Designing a minibinder for a GCN5-related N-acetyltransferase

The target is a GCN5-related N-acetyltransferase from Sediminispirochaeta.

Target sequence: MIRSYRAEDLASVLDLWGEFDRFHVESDPSRFRIPGDDERLTRHLHYTADAESFLLVADAGSALSGFIAGTFRKTPAVALLRDASIQELHAIFVLPDTRTEAVGSELVRAALALGRTRRAREAVCHIWSFNDPAAAMVRKLGFYRQSSKYAFRFSGLEERM

Starting binder: MTDEEILDAADKIEDDKAREYSRIFVTAELAGTAETDPEAIRAHEILHRYFRENADKYDNFRI

The two are predicted to dock like this:
């Protein structure tokens, strides 16, 4: 069952954020670190204390199995861009099991339903290149590649010499 | 995280305003009184403004 966050979820969602952080560090330890407890808490409060943010949970009855968090914003005031309200999906995490993809899809669908209610023009997300399952999931839900971010890493060239 | 660990996390927040009002709000969330305690309701309103004014610090996460 997908539902809105509530106060009794605080400890459980902080634990899910911890698993989210571990997933990222395991995937790319050169880029990600485990945040301090104060940083984990302030990140969480940003999504639960701000009216322009949202946090939805997947409630399996006996425990939470996942969450999705994000914000609503307006496009930047840039002359080239038309003004719009944008839903941003910032984080999603589902505990690994046989239903992981299904629960992830349910969380995204619930977030999109919220985006429709809030009359956002579109929903957007950024997916790290190592996270092929997340990319495949959102494509099945109708997301398309809107843009790409490219990176060049300087440090590796010196070690070949 | 235990209740004690969560409260300790609030106390470590660097910004004085964020620290004070996060401690108040989180205390009330753990006690189940966040929606009825006037002090917690006010702390929530202050945190709402704080995060909105400091969005650049907190909005940069990825899936």

Every structure and every change in binding described here is a computer's prediction, and none has been measured.

Q: What does L30G+R62H do to the starting binder, our first incumbent? L30, in helix 2, rests against target L10, while R62, in the C-terminal tail, pairs its backbone with that of target H90 and touches target H126.

A: Predicted affinity falls sharply, and the mutant is set aside. It cannot be placed reliably on the target, so its contacts are unknown. Glycine may both remove a hydrophobic contact and loosen the helix.

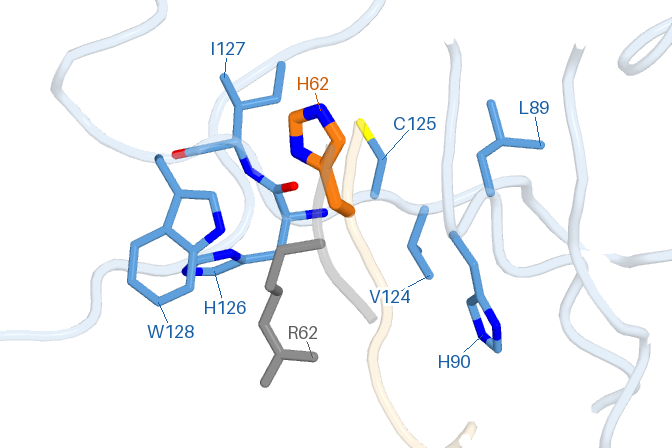
R62H laid onto the earlier pose near target H90 and H126, with the old side chain gray, the new one orange and target residues blue. These views use one predicted model apiece and draw its polar contacts as dashes; only those that persist from model to model count as bonds in the text.

Q: How does M1H+H44N fare? Binder M1 touches target L14 and D37 and makes a backbone hydrogen bond to D15. Binder H44, in helix 3, sits against target A49 and hydrogen-bonds to its backbone.

A: Predicted affinity falls. H1 gains a hydrogen bond to target D15 and trades D37 for A11, while N44 still touches target A49 but no longer bonds to it. The new interactions may be worth less than the old.

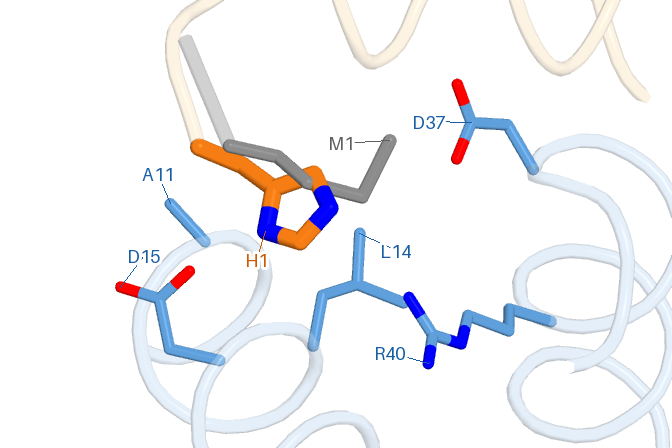
M1H beside target A11, L14, D15 and D37.

Q: What about I6A+K12F, both in helix 1? I6 nestles among target L10, A11 and L14, and K12 lies against target D38.

A: The pair lowers predicted affinity. Neither new residue keeps a stable contact, and the binder shifts: its M1 lets go, and its R19 reaches target D38 and forms a salt bridge with E39. Alanine is probably too small for the hydrophobic patch, and phenylalanine a poor partner for aspartate.

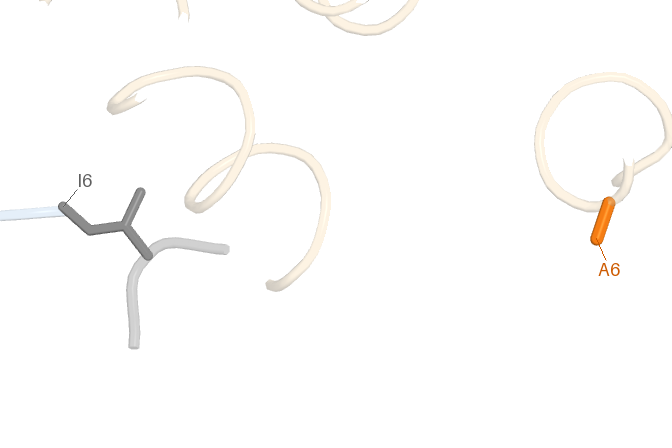
I6A, with the old binder laid onto the new pose.

Q: What happens with H44K+I63P? H44 hydrogen-bonds to the backbone of target A49. I63, at the tip of the tail, makes backbone hydrogen bonds with target H90 and H126 and touches A91 and I92.

A: Predicted affinity rises sharply, and this mutant becomes the incumbent. K44 stays against target A49 without the hydrogen bond, and P63 merely grazes target K149. These thinner contacts do not explain the gain, and neither substitution can be credited alone.

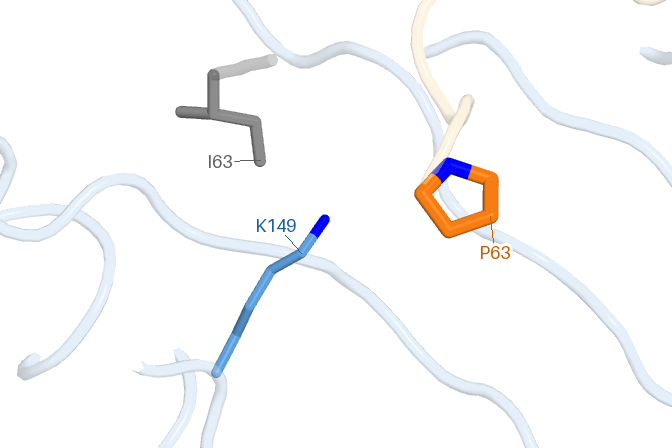
I63P near target K149, with the old binder laid onto the new pose.

Q: How does K12R+F25L compare? K12 touches target D38, and F25, in helix 2, leans on target L45.

A: Predicted affinity holds about level, so the incumbent stays. R12 adds a salt bridge to target D37, but L25 only brushes target L45 and A49, and binder E29 loses its hydrogen bond to target Y5. A gain and a loss may be cancelling.

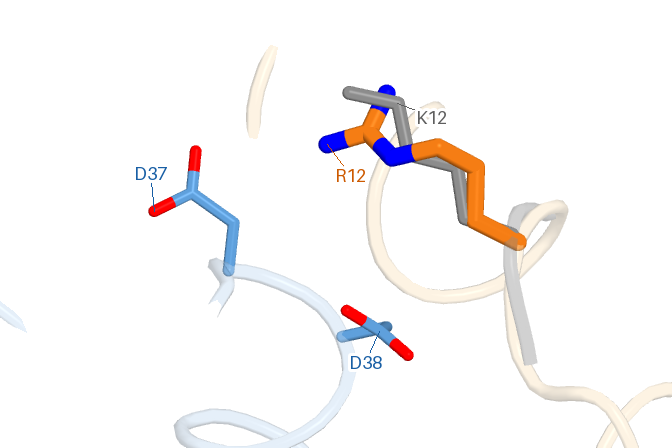
K12R beside target D37 and D38.

Q: What comes of I6A+F51D? I6 covers target L10, A11 and L14, while F51, in helix 3, presses against target L45 and H46.

A: There is a steep fall in predicted affinity, and no trustworthy pose emerges. The likely cause is that hydrophobic groups vanish from separate parts of the interface, with a charge taking the place of one.

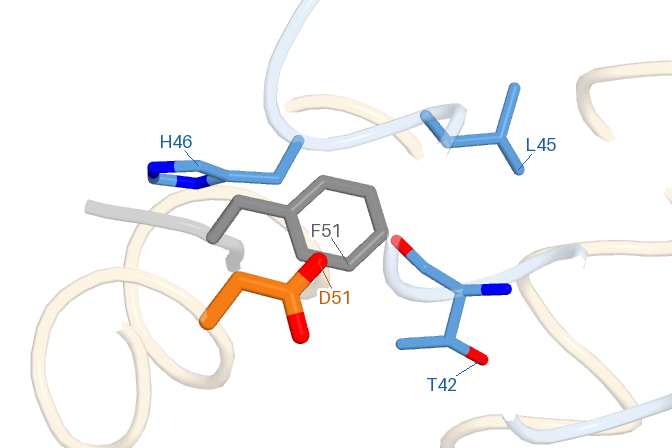
F51D with target T42, L45 and H46.

Q: And K17E+D59N? K17, in helix 2, has no lasting contact with the target, and D59, in the tail, only skims target H46, Y47 and H90.

A: Predicted affinity is essentially unchanged, and neither substitution is kept. E17 remains out of contact, N59 skims target H46, E88 and H90, and binder Y58 gains a backbone hydrogen bond to target H46. Both substituted positions seem peripheral in this design.

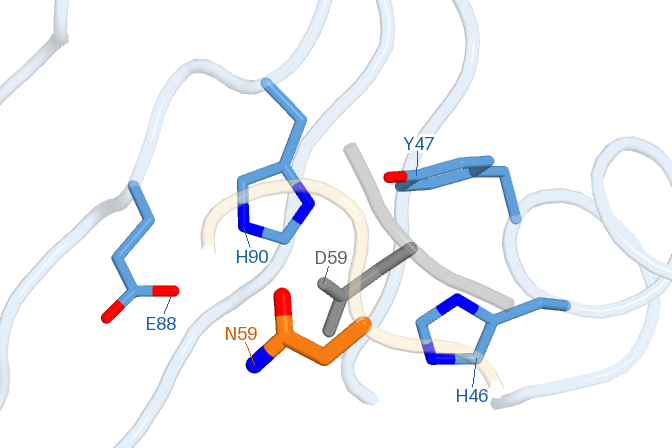
D59N among target H46, Y47, E88 and H90.

Q: What is the effect of Y58F+N60Q? Y58, in helix 3, lies on target T42 and H46. N60, in the tail, touches target R43 and makes a backbone hydrogen bond to Y47.

A: Predicted affinity hardly moves, and the incumbent stands. F58 keeps the same partners, suggesting that the hydroxyl is dispensable. Q60 disengages and binder F61 leaves target H90, apparently at little cost.

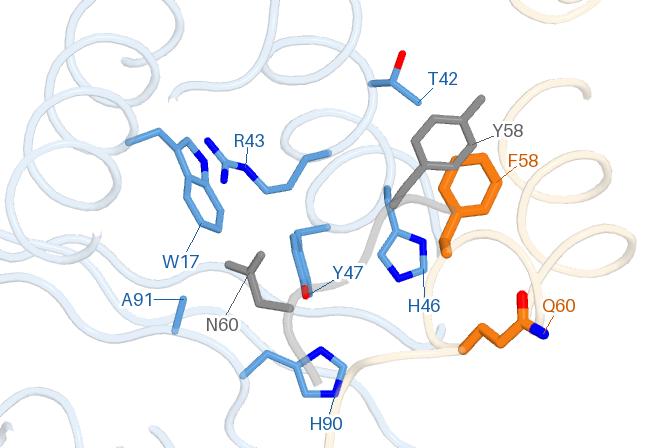
Y58F+N60Q with target T42, R43, H46 and Y47.

Q: What follows from L47K+R52N, both in helix 3? L47 touches target A49, and R52 forms a salt bridge with target D50.

A: Predicted affinity falls a long way, with no dependable pose to inspect. Asparagine cannot make the salt bridge, and lysine may sit badly where leucine made a nonpolar contact. Either could be responsible.

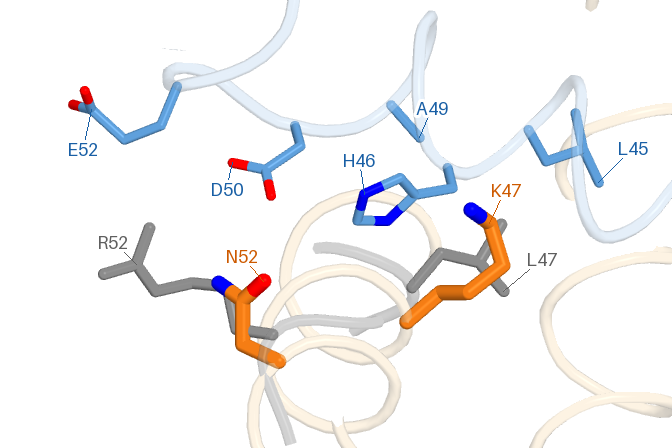
L47K+R52N near target A49, D50 and E52.

Q: How does I6Y+D59M do? I6 fits against target L10, A11 and L14, while D59 lightly touches target H46, Y47 and H90.

A: The mutant falls far below the incumbent in predicted affinity, and its placement is uncertain. Tyrosine may be too bulky for a patch where alanine seemed too small, although the methionine could also contribute.

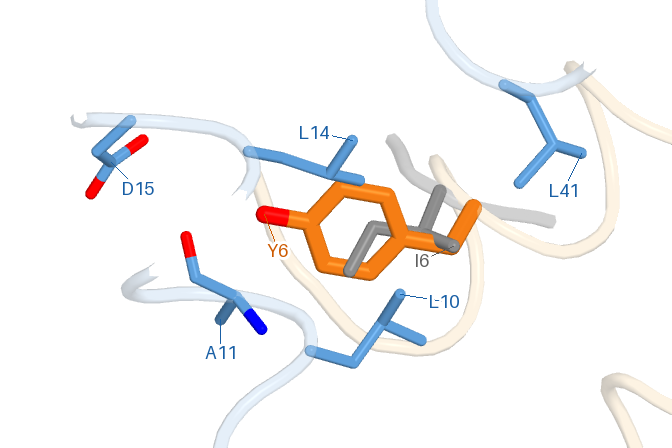
I6Y with target L10, A11 and L14.

Q: What about S22E+N60S? S22, in helix 2, just reaches target L45, and N60 contacts target R43 and Y47.

A: Predicted affinity falls sharply. E22 lies against target T42 and L45 and hydrogen-bonds to T42, which binder I13 no longer touches. S60 loses contact and the tail rearranges, moving binder F61 from target H90 to T42 and R43. Since N60Q also disengaged without evident cost, a charge crowded beside target L45 is the likelier problem.

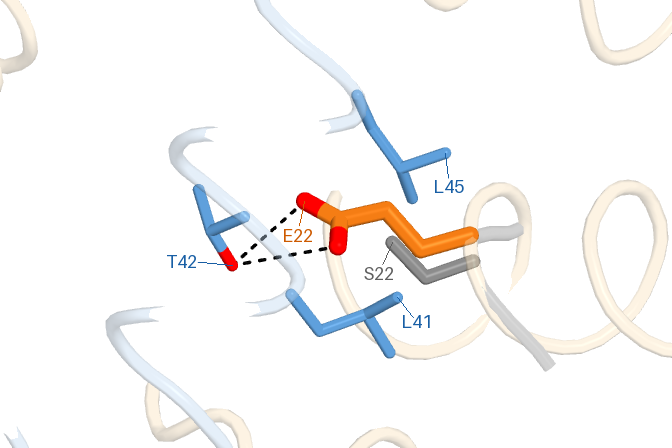
S22E beside target L41, T42 and L45.

Q: What does K12R+A18L do? K12 rests on target D38, while A18, in helix 2, makes no consistent contact.

A: Predicted affinity rises, making this the incumbent, with H44K+I63P still in place. R12 keeps target D38 and adds a salt bridge to D37. L18 settles on target T42 as binder I13 leaves it. Arginine plausibly suits the acidic patch and leucine the threonine's methyl group, but their shares of the gain cannot be separated.

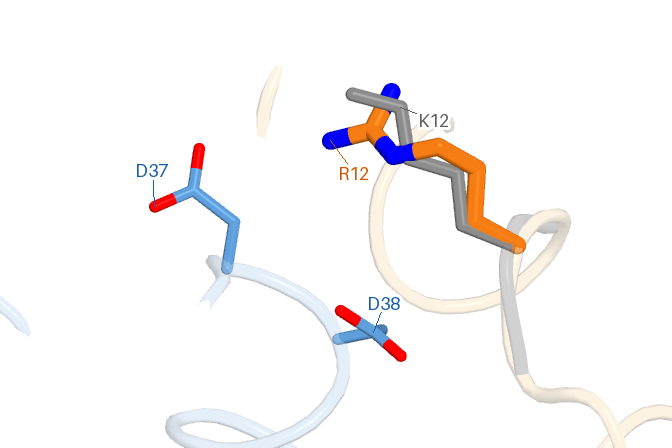
K12R next to target D37 and D38.

Q: How does F51I+R52Q compare? In the new incumbent, F51 spans target T42, L45 and H46, and R52 touches target E52.

A: A large fall in predicted affinity follows. I51 reaches only target H46, and Q52 hydrogen-bonds to target D50. Binder L18 and Y58 both leave target T42, and binder F61 leaves target H90. The aromatic ring may help seat these residues as well as making contacts itself.

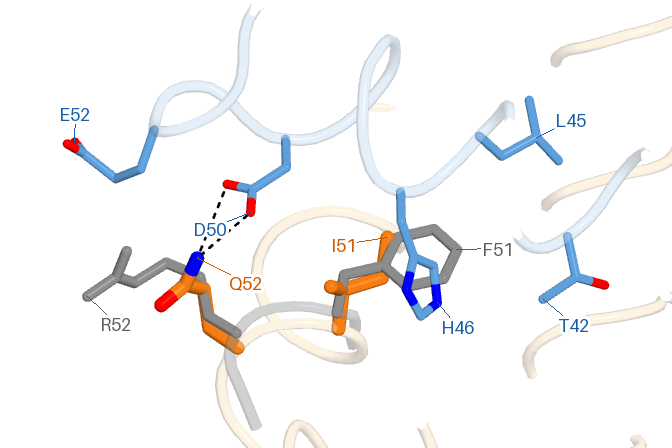
F51I+R52Q with target T42, L45, H46, D50 and E52.

Q: What happens with E29L+P63I? E29, in helix 2, hydrogen-bonds to target Y5 and touches A7 and L10. P63 now grazes target R73.

A: Predicted affinity falls. L29 keeps the nonpolar contacts but cannot bond to target Y5. I63 regains its backbone pairing with target H90 and touches A91. The missing bond at position 29 may matter, as may the loss of proline, which restricts the backbone.

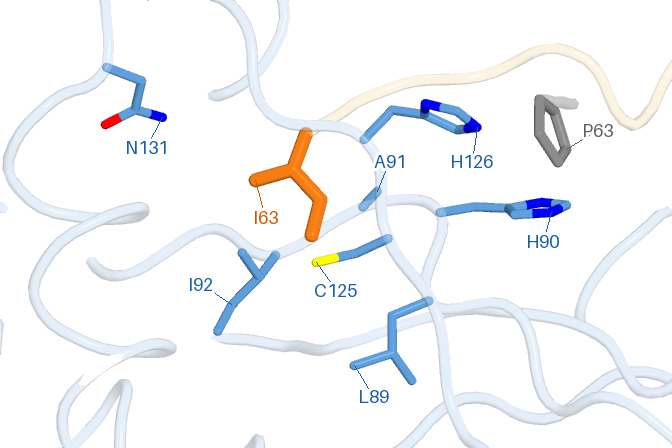
P63I near target H90, A91 and H126, with the old binder laid onto the new pose.

Q: And A9S+F25I? A9, in helix 1, sits against target D37 and L41, and F25 against target L45.

A: Here predicted affinity falls. S9 loses target L41, and I25 only brushes target L45 and A49. Binder V26, E29 and L47 also lose touch with target L45, L10 and A49, respectively. A more polar residue at 9 and a smaller one at 25 probably loosen the hydrophobic center of the interface.

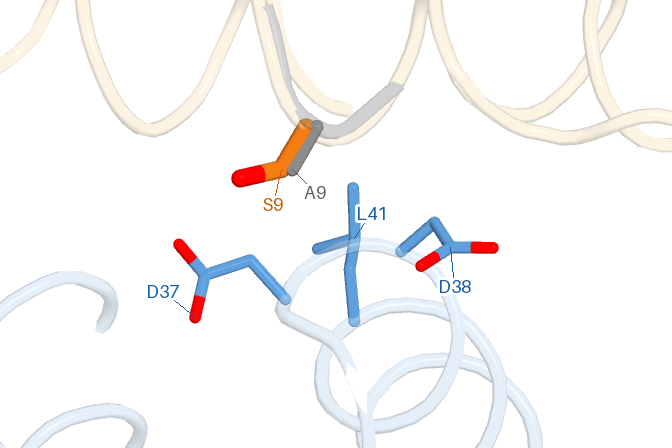
A9S beside target D37, D38 and L41.

Q: What comes of M1R+F51K? M1 contacts target L14, D15 and D37, while F51 covers target T42, L45 and H46.

A: Predicted affinity falls steeply despite new salt bridges, from R1 to target D15 and D37 and from K51 to target D50. K51 hydrogen-bonds to target H46 and S53 but abandons T42 and L45, and binder L18, Y58 and F61 lose contacts too. R1 also approaches the like-charged target R40. Lost packing and repulsion probably outweigh the polar gains.

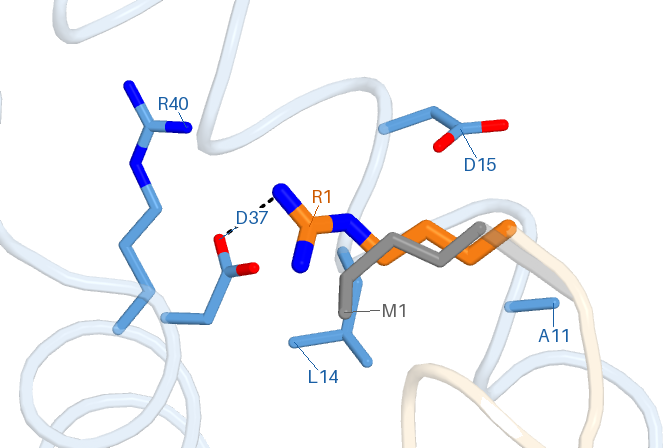
M1R among target L14, D15, D37 and R40.

Q: How does F25L+F51A fare? Both phenylalanines touch target L45, and F51 also meets target T42 and H46.

A: The fall in predicted affinity is large. L25 scarcely reaches target L45 and A49, A51 touches only target D50, and binder E29 loses target Y5 and L10. F25L was tolerated alongside K12R, so the missing ring at 51 is the stronger suspect.

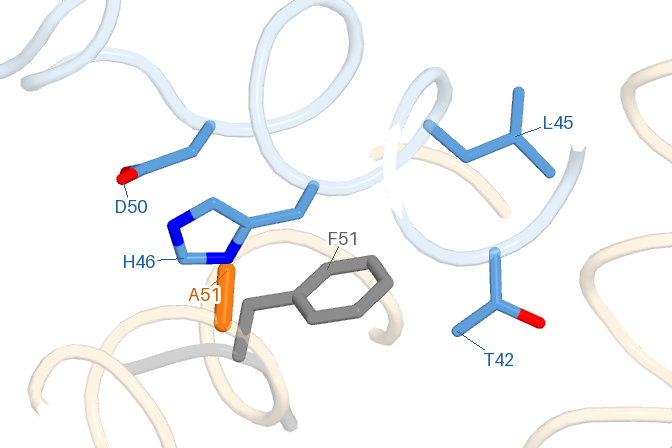
F51A with target T42, L45, H46 and D50.

Q: What is the effect of L18R+Y58V? Both L18 and Y58 lie against target T42.

A: Predicted affinity falls sharply. R18 hydrogen-bonds to target T42, but V58 makes no stable contact and binder F51 loses that threonine. In the tail, F61 moves from target H90 to R43, and binder P63 meets target H90. A hydrogen bond seems a poor replacement for nonpolar cover around the threonine.

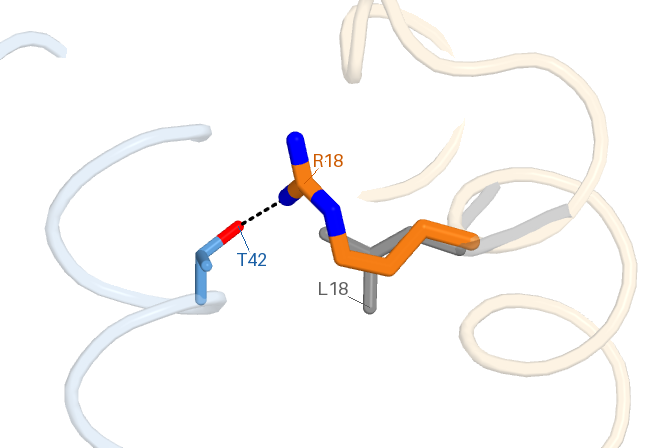
L18R beside target T42.

The best design overall carries K12R+A18L+H44K+I63P. Its predicted affinity is far above the starting binder's, and its interface is modelled with confidence.

Final binder: MTDEEILDAADRIEDDKLREYSRIFVTAELAGTAETDPEAIRAKEILHRYFRENADKYDNFRP

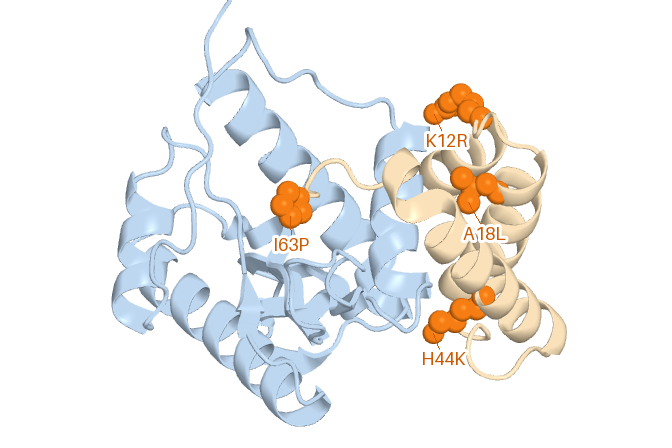
The final complex, with the target pale blue, the binder pale orange and side chains that differ from the start as orange spheres.

The predictions favor a binder that covers the target's L10, L14, L41, T42 and L45 with well-fitted nonpolar side chains. The clearest case is phenylalanine at binder position 51: every mutant replacing it suffers a large predicted loss. Isoleucine appears the right size at 6, and A9, L18, F25, V26, L30 and an aromatic ring at 58 complete the binder's surface, with its M1 and L47 at the margins. Because substitutions come in pairs, these individual preferences are inferences.

Around the edge, the predictions favor polar residues with specific partners: binder R12 with target D37, binder E29 with target Y5, and binder R52 near target D50 and E52. Binder H48 also bonds to target D50 and A51, though it is never varied. Lysine at 44 and proline at 63 are favored together, for reasons the contacts leave unclear. The changes to avoid, by these predictions, are shrinking the large hydrophobic anchors, overfilling position 6, and putting charges into the nonpolar center, even when they bring new hydrogen bonds or salt bridges.